# A minibinder for a CopG domain protein from Nitrososphaeria

A tryptophan sits among phenylalanines and leucines in a largely helical site on the target, a ribbon-helix-helix CopG domain-containing protein from Nitrososphaeria. A 74-residue minibinder meets this surface with two helices.

Target sequence: MPKVKKDVKGNIKSESITFRIEKPILDELRSEADQKMESVNTLVNQIIKSYIQWHKPAKKAGLGYFSKVLLAESMNHLTEEQVIQITEEFCNHHLKDISNMLGTSNTFSSFMSALRSWLDSSGYNFRYDISNGMDVYVIQFDLGKNFSLYFKTQMQLVFRQFDLKNAEAEMTDNTVILKIAI

Starting binder: MSEKKKALAILLFFALDFSLFFAIAMYQQNRLERAATGDDDGDDDDDDDDEFYRRLRRFHRRNLRYILRILAAS

Predicted structure:
Amino acid sequence: MPKVKKDVKGNIKSESITFRIEKPILDELRSEADQKMESVNTLVNQIIKSYIQWHKPAKKAGLGYFSKVLLAESMNHLTEEQVIQITEEFCNHHLKDISNMLGTSNTFSSFMSALRSWLDSSGYNFRYDISNGMDVYVIQFDLGKNFSLYFKTQMQLVFRQFDLKNAEAEMTDNTVILKIAI
Amino acid sequence: MSEKKKALAILLFFALDFSLFFAIAMYQQNRLERAATGDDDGDDDDDDDDEFYRRLRRFHRRNLRYILRILAAS
């Protein structure tokens, strides 16, 4: 019999179910949850959401994993100007096409939800905080300056697409910082 | 193929993968939100899924051709 849990903000309802999980697997989940300083329940929900939102439909679309090391090392052969120019040219075209495919589903809220799923699925360390009416994401890529520049540039294009006047992307060599005024 | 041309190809393939991921994830998030609010109870979701993934495959194929033309041009 499912248990109905009261939802914070009332947008997403939850229910409870019970699973039997092989002990070695459950022990690994507990260890990972402890390392992340979160409950096993939180971790399992993140995993299930990542599967439904990404892994299941990605398999249907035939997408696979991409080598982070190959990407980072390859970027060293481009200048910063080339990274910016290529990103702007290619990603602007993509953003328009994606908007056409998604129609009314193309919202900033859904983009940020997808970004969080992507960061979790790809194994990037990030922090999210709400401070003084600002959403702040600090994303540690550790893929070098040119990758951070690529990602920053891409995020600036996303902010422009959604007409977000008070959103900023900043970077260091291995970190991208997103600041979004509410 | 020069190191610059290899780097260009890798960046473009990564950017394409990023775009495909976000299109899929944003589409699925919208479906989850509709299901959670009870706005979507019908079987029309299967037909909508087929159309979305048909468009996604066309987008994927078109961008692969574009990338390959860039690599062949030099």
């Amino acid at each position: 019999m499912p248990k109905v849990k009261k939802d914070v903000k009332g947008n997403i309802k939850s229910e409870s179910i019970t699973f039997r999980i092989e002990k070695p697997i459950l022990d690994e989940l507990r260890s990972e949850a402890d390392q992340k300083m979160e409950s096993v329940n939180t971790l399992v929900n993140q995993i299930i959401k990542s599967y439904i939102q990404w892994h299941k439909p990605a398999k249907k679309a035939g997408l696979g994993y991409f080598s982070k090391v190959l990407l980072a090392e390859s970027m060293n052969h481009l200048t910063e100007e080339q990274v910016i120019q290529i990103t702007e040219e290619f990603c602007n075209h993509h953003l328009k096409d994606i908007s056409n495919m998604l129609g009314t589903s193309n919202t900033f809220s859904s983009f940020m939800s997808a970004l969080r799923s992507w960061l979790d699925s790809s194994g990037y360390n990030f922090r999210y905080d709400i401070s003084n009416g600002m959403d702040v994401y600090v994303i540690q890529f550790d893929l070098g300056k040119n990758f951070s520049l690529y990602f920053k540039t891409q995020m600036q294009l996303v902010f422009r697409q959604f007409d977000l006047k008070n959103a900023e992307a900043e970077m260091t060599d291995n970190t991208v910082i997103l600041k979004i005024a509410i | 193929m020069s190191e610059k041309k290899k780097a260009l190809a890798i960046l473009l393939f990564f950017a394409l993968d990023f775009s495909l991921f976000f299109a899929i994830a944003m589409y699925q998030q919208n479906r989850l939100e509709r299901a959670a609010t009870g706005d979507d109870d019908g079987d029309d979701d299967d037909d909508d899924d087929d159309e979305f993934y048909r468009r996604l495959r066309r987008f994927h194929r078109r961008n692969l051709r574009y990338i390959l033309r860039i690599l062949a041009a030099s």

Nothing here is measured: structures and binding outcomes alike are predictions. Each variant changes the baseline, meaning the best binder so far, and is compared with it.

## Around the target's Trp118 and Phe90

Do K4Y, F22L, Y53P and L56Y improve binding? In the baseline, Lys4 touches target Gln82, Phe22 meets target Phe111, Ala114, Leu115 and Trp118, Tyr53 lies against target Pro57 and Lys60, and Leu56 against target Met101.

No, predicted binding declines. Tyr4 adds target Leu78, Leu22 keeps only target Phe111 and Ala114, Tyr56 shifts to target Ala61, and Pro53 has no lasting partner. Proline may disturb the binder's second helix, though no single change can be blamed.

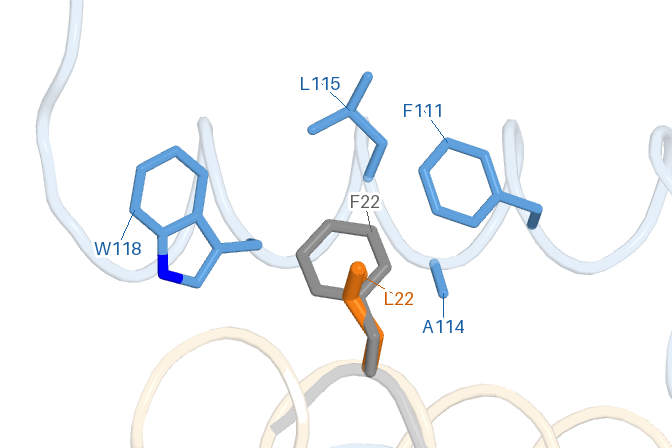
F22L beside target Phe111, Ala114, Leu115 and Trp118, with the old side chain gray, the new one orange and target residues blue. These views use one predicted model apiece and draw its polar contacts as dashes; the text counts only contacts that most of the models share.

What is the expected outcome of L12I, F13I, A25T and N63S? The original residues touch target Phe90, Phe66, Ala114 and His94 respectively, the last with a hydrogen bond.

Probably diminished binding. Each position keeps its partner and Ile12 adds target Ile86, while elsewhere binder Leu16 leaves target His94 and binder Tyr27 and Phe52 leave target Leu102. Other contacts form, so the decline has no clear explanation.

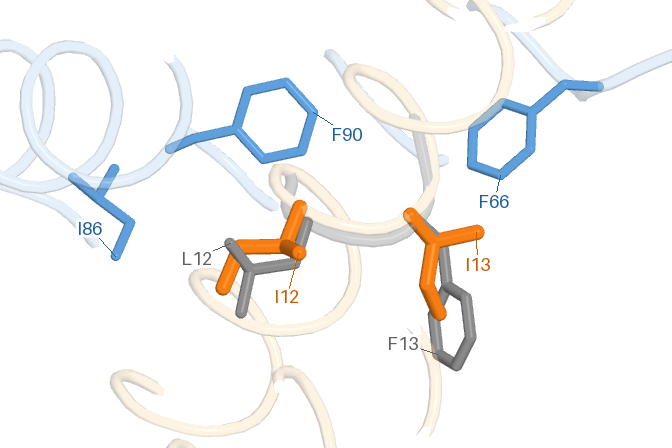
L12I and F13I with target Phe66, Ile86 and Phe90.

What happens with E3L, L12Y, S19A and Y53R? Glu3 rests on target His77 and Leu12 on target Phe90, Ser19 hydrogen-bonds to target His94, and Tyr53 meets target Pro57 and Lys60.

Predicted binding gets far weaker. The binder cannot be placed reliably, leaving no contacts to show which change is responsible.

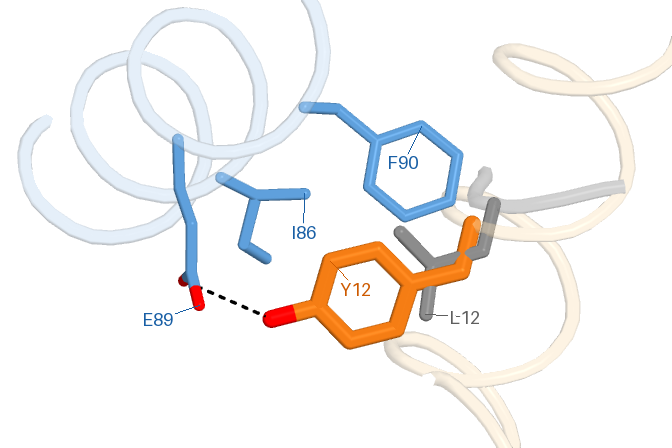
L12Y near target Ile86, Glu89 and Phe90.

Is the binder worse after L16F, which replaces a leucine lying against target His94?

Yes, it is predicted to bind far worse. No dependable bound arrangement emerges. One possibility is that a broad, rigid ring cannot fit where a more flexible side chain does.

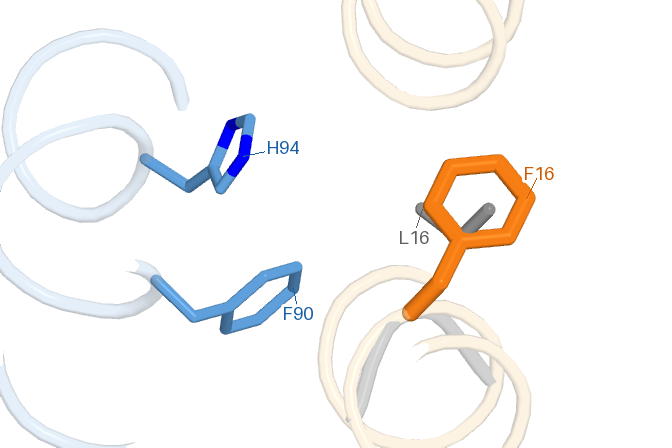
L16F beside target Phe90 and His94.

## The edges of the interface

Would L32Y, at a leucine touching target Gln53, tighten or loosen the grip?

Neither, according to the prediction. Tyr32 only grazes target Ile12, suggesting that this outlying position contributes little.

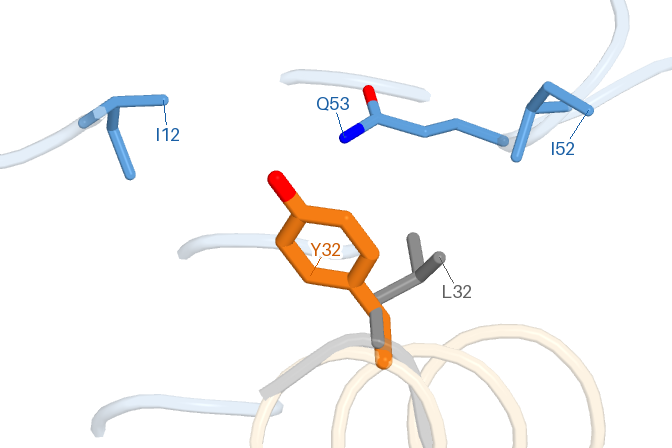
L32Y with target Ile12, Ile52 and Gln53.

Is R55F deleterious, given that Arg55 leans on target Met101?

Yes, it is predicted to be severely deleterious, and the binder's placement becomes uncertain. Arginine can pack with its stem while its charged tip stays in water, a dual role that phenylalanine may be unable to fill.

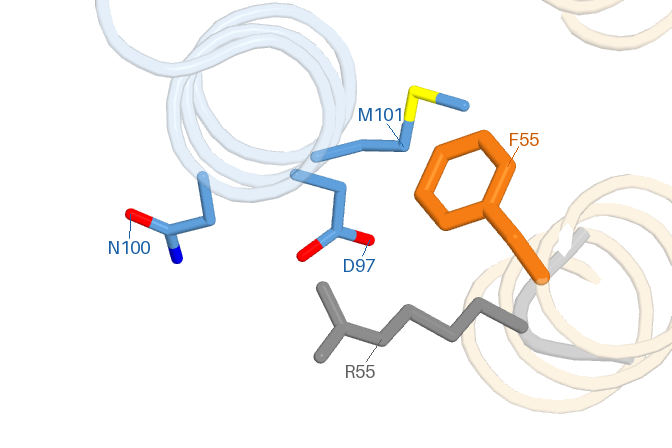
R55F near target Asp97, Asn100 and Met101.

Does E3Q, at the glutamate resting on target His77, improve on the baseline?

No, predicted binding is on a par. Gln3 touches the same histidine, so the negative charge appears dispensable.

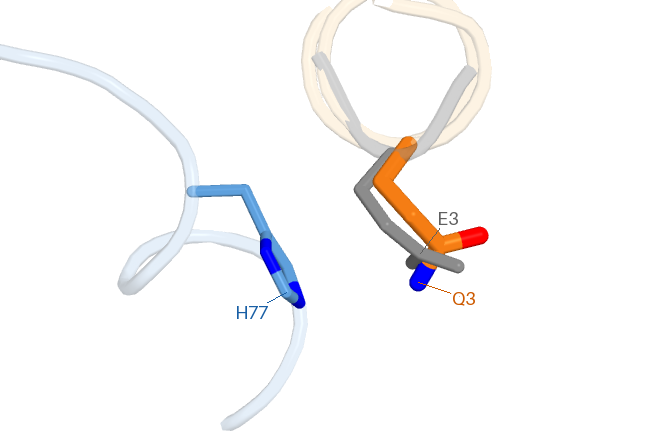
E3Q beside target His77.

What should we expect from A7G, which removes a methyl group lying against target Ser74 and Leu78?

Probably improved binding, and A7G enters the baseline. Gly7 scarcely reaches those residues, but binder Glu3 gains a hydrogen bond to target His77 and binder Leu11 reaches target Leu78. Glycine usually destabilizes a helix, yet here its small size may let neighbors settle closer.

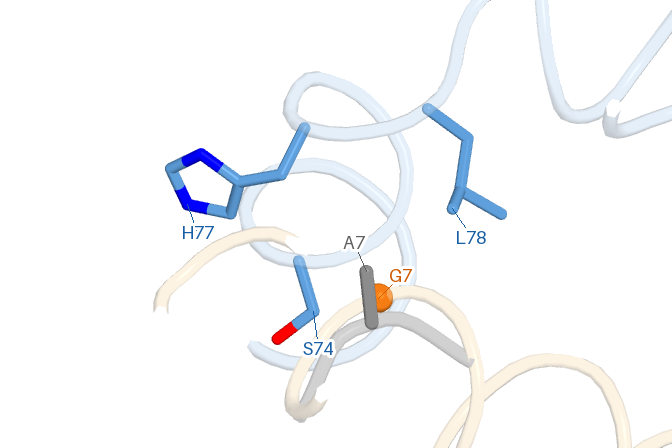
A7G with target Ser74, His77 and Leu78.

## The central hydrophobic surface

What happens if we go with S19F, F22M, N63A and Y66W? Ser19 and Asn63 both hydrogen-bond to target His94, Phe22 meets target Phe111, Ala114, Leu115 and Trp118, and Tyr66 touches target Phe90.

Predicted binding improves, and all four changes join A7G in the baseline. Phe19 nestles among target Phe90, Leu95, Ile98, Gln154 and Val158, while Trp66 spreads over target Glu89, Phe90, His93 and His94. Met22 keeps the old partners except target Trp118, and Ala63 only brushes target His94. Added nonpolar burial plausibly outweighs the lost hydrogen bonds, though the credit belongs to the group.

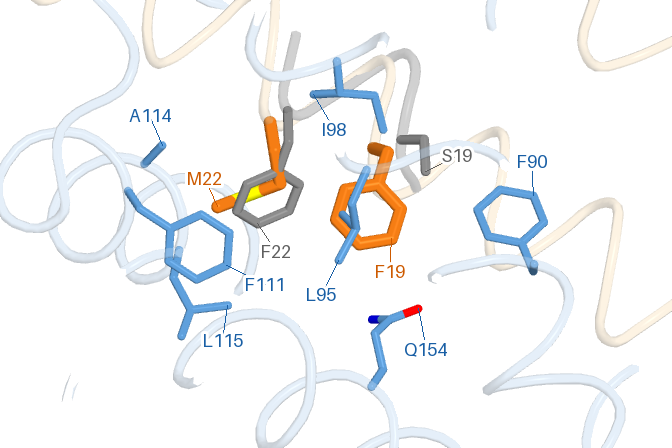
S19F and F22M among target Phe90, Leu95, Ile98, Phe111, Ala114, Leu115 and Gln154.

Is the binder worse after E3S, L11F, F19S and A23L? Glu3 hydrogen-bonds to target His77, Leu11 meets target Met75, Val83, Ile86 and Tyr150, Phe19 fills the pocket just described, and Ala23 touches target Leu102.

Yes, it is predicted to bind worse. Ser3 loses the hydrogen bond, and Ser19 only skims target Phe90 and Ile98. Phe11 adds target Leu78, and Leu23 adds target Ile98 and Met101. Emptying the pocket is a likely cause, although F19S is not tested alone.

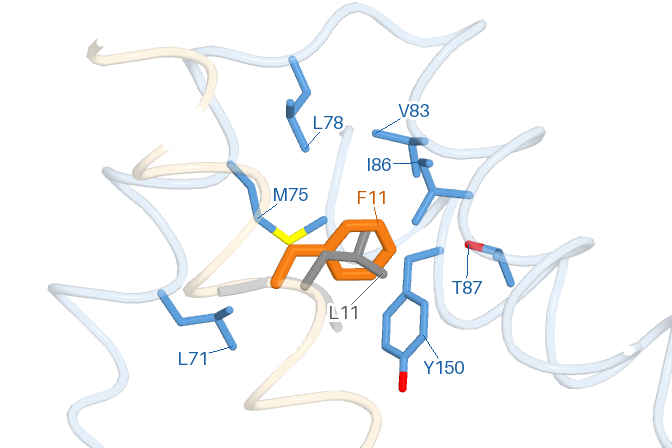
L11F among target Met75, Leu78, Val83, Ile86 and Tyr150.

Would A15Q, F19W, F21Q and Y27H tighten or loosen the grip? Ala15 touches target Phe90 and Tyr150, Phe19 occupies its pocket, Phe21 meets target Trp54, Ser117, Trp118 and Ser121, and Tyr27 grazes target Leu102 and Ser105.

Likely neither, as modelled. Trp19 keeps the pocket, adds target Phe111 and hydrogen-bonds to target Gln154. Gln21 stays against both target tryptophans, hydrogen-bonding to Trp118, while Gln15 and His27 keep the old partners. The pocket seems to accept either large aromatic residue.

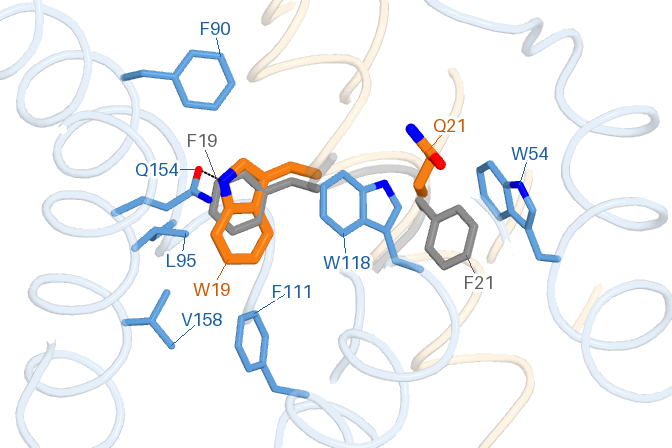
F19W and F21Q with target Trp54, Phe90, Leu95, Phe111, Trp118, Gln154 and Val158.

## Along the target's Tyr150, Phe111 and Trp54

Are E3P, F14H, A15Q and I24A deleterious together? Glu3 hydrogen-bonds to target His77, and Phe14 meets target Phe66, Leu71, Trp118, Phe147 and Tyr150. Ala15 touches target Phe90 and Tyr150, and Ile24 touches target Trp54 and Pro57.

No, they are predicted to be neutral. Pro3 loses the hydrogen bond, Ala24 loses target Trp54 and His14 loses target Phe66. However, His14 hydrogen-bonds to target Tyr150, and Gln15 to the backbone of target Thr87, so gains and losses may cancel.

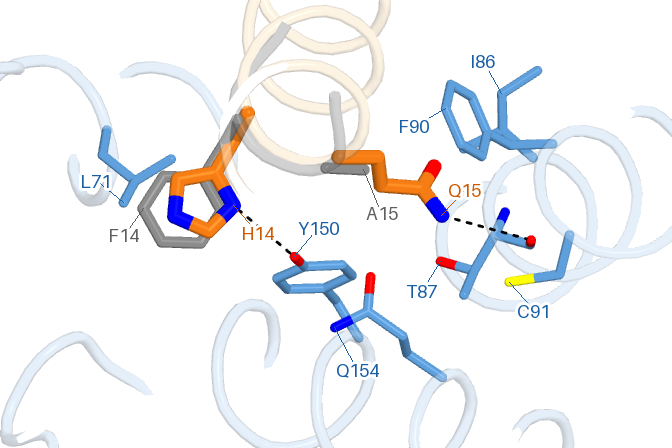
F14H and A15Q near target Leu71, Thr87, Phe90 and Tyr150.

Does I10V improve binding, where Ile10 touches target Phe66, Leu70, Leu71 and Ser74?

No, computed binding is level with the baseline. Val10 retains only target Leu71 and Ser74, suggesting that isoleucine's extra reach matters little.

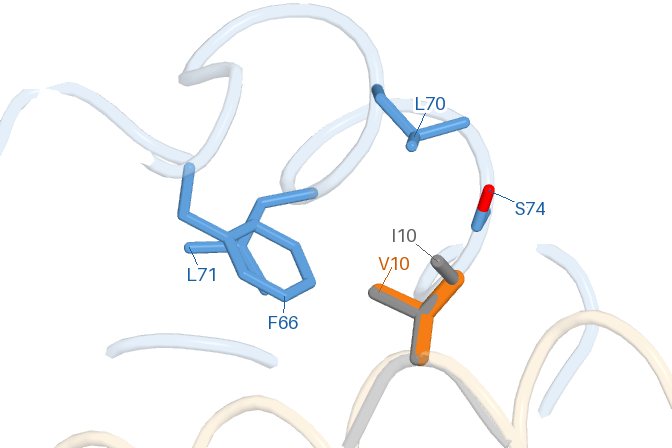
I10V with target Phe66, Leu70, Leu71 and Ser74.

What is the expected outcome of E3M, L16R, M22I and I70E? Glu3 hydrogen-bonds to target His77, Leu16 now touches target Phe90, Met22 meets target Phe111, Ala114 and Leu115, and Ile70 skims target Ile86 and Glu89.

Probably unchanged binding. Met3 still touches target His77, Ile22 loses target Leu115, and Glu70 brings a like charge near target Glu89. Arg16 stays on target Phe90, perhaps because its flexible stem can stand in for leucine.

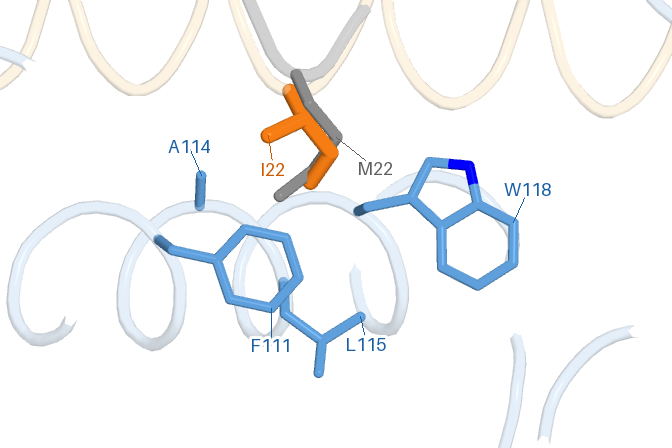
M22I beside target Phe111, Ala114, Leu115 and Trp118.

What happens with F14H alone, at the ring surrounded by target Phe66, Leu71, Trp118, Phe147 and Tyr150?

Very little; predicted binding is roughly unchanged. His14 gives up target Phe66 but hydrogen-bonds to target Tyr150, as does the backbone of binder Ala15. These bonds may offset the reduced packing, or the lost contact may simply matter little.

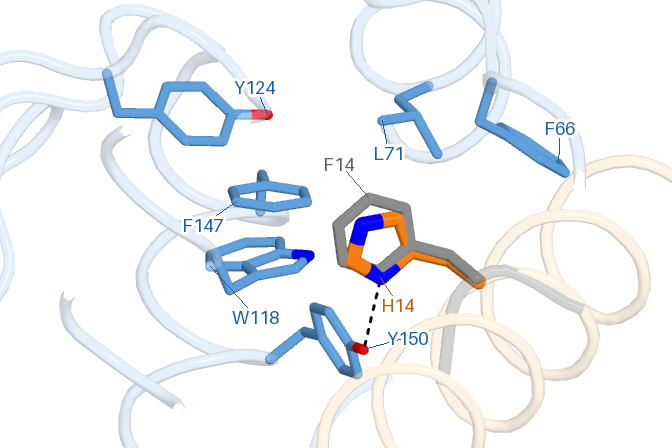
F14H among target Phe66, Leu71, Trp118, Phe147 and Tyr150.

Is the binder worse after F21Q alone, which removes a ring touching target Trp54, Ser117, Trp118 and Ser121?

No, it is predicted to bind about the same. Gln21 loses the target serines but still lies against both tryptophans, which apparently do not need an aromatic partner here.

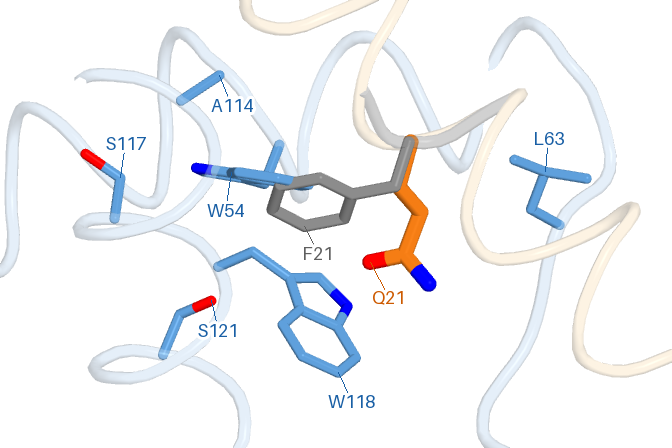
F21Q with target Trp54, Ser117, Trp118 and Ser121.

Would A15Q, F21R, M22I and R62K tighten or loosen the hold? Ala15 touches target Phe90 and Tyr150, Phe21 meets those same tryptophans and serines, Met22 contacts target Phe111, Ala114 and Leu115, and Arg62 now hardly reaches target Asp97.

Neither is expected. Gln15 adds target Thr87, Ile22 loses target Leu115, and Lys62 forms a salt bridge with target Asp97. Arg21 lies against target Trp54, Leu63 and Trp118 and hydrogen-bonds to the backbone of target Gly64. The new polar contacts may only repay the cost of displacing water.

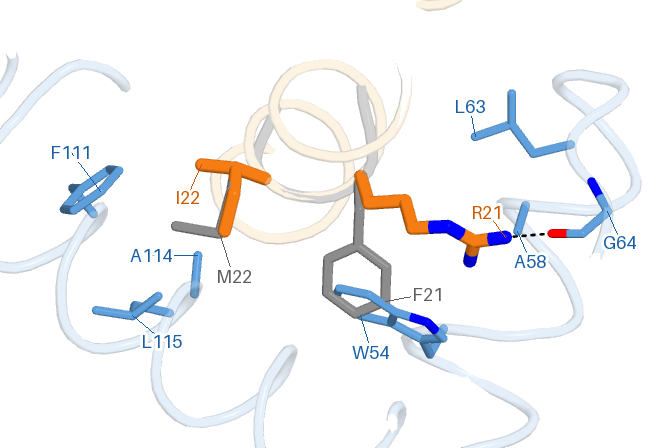
F21R and M22I near target Trp54, Leu63, Gly64, Phe111, Ala114 and Leu115.

Are F14V, D17H, F52Y and R62E deleterious? Phe14 sits in its largely aromatic cluster, Asp17 grazes target Leu63 and Phe66, Phe52 touches target Leu102, and Arg62 brushes target Asp97.

No, the predicted effect is neutral. Val14 keeps target Phe66, Leu71 and Tyr150 but loses target Trp118 and Phe147. His17 settles on target Phe66, Tyr52 adds target Met101, and Glu62 has no consistent partner. Position 14 may not need a ring, though the other changes could be compensating.

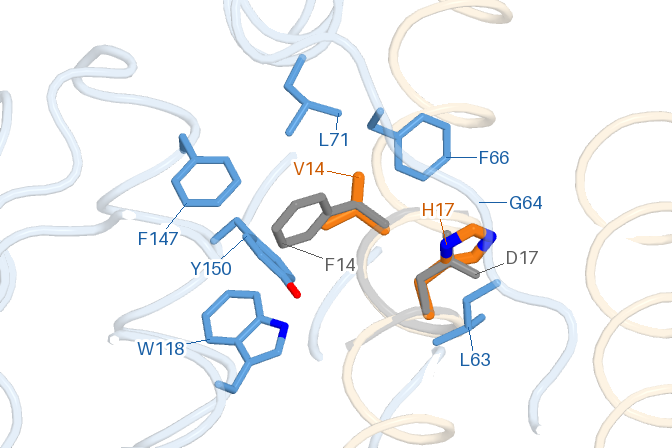
F14V and D17H with target Leu63, Phe66, Leu71, Trp118, Phe147 and Tyr150.

## The whole interface

The best design carries A7G, S19F, F22M, N63A and Y66W. It is predicted to bind far better than the starting binder, and its interface is modelled with confidence.

Its sequence: MSEKKKGLAILLFFALDFFLFMAIAMYQQNRLERAATGDDDGDDDDDDDDEFYRRLRRFHRRALRWILRILAAS

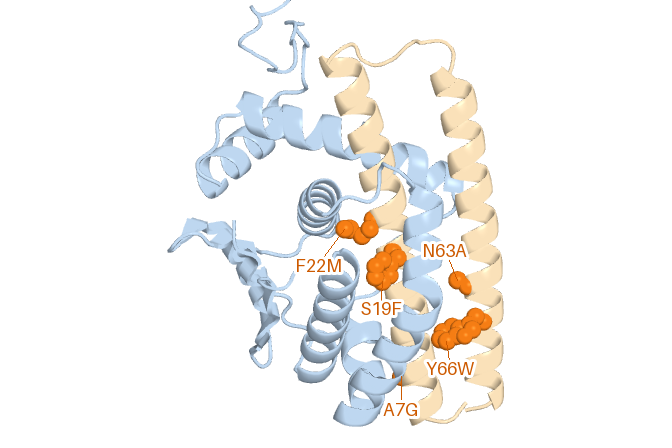
The whole complex, with the target pale blue, the binder pale orange and side chains that differ from the start as orange spheres.

What does this target want from a binder?

The predictions favor a long hydrophobic face on the first helix, carried by binder Leu8, Ile10, Leu11, Leu12, Phe14, Phe18, Phe19, Phe21, Met22 and Met26, with Arg55, Phe59 and Trp66 supporting it from the second. For Leu8, Phe18, Met26 and Phe59, the evidence is modelled contact alone.

They favor glycine at binder position 7, the only gain traced to a single change. They also favor a large aromatic residue at 19, facing target Phe90, Leu95 and Ile98, in combination with binder Met22, Ala63 and Trp66. Binder positions 3, 10, 14, 21 and 32 are more forgiving, and extra hydrogen bonds or salt bridges do not reliably raise predicted affinity.

The clearest things to avoid are phenylalanine at binder positions 16 and 55, where the predictions for the starting design strongly favor leucine and arginine respectively. Proline in the second helix and a return to serine at 19 also look unfavorable, though both are seen only alongside other changes.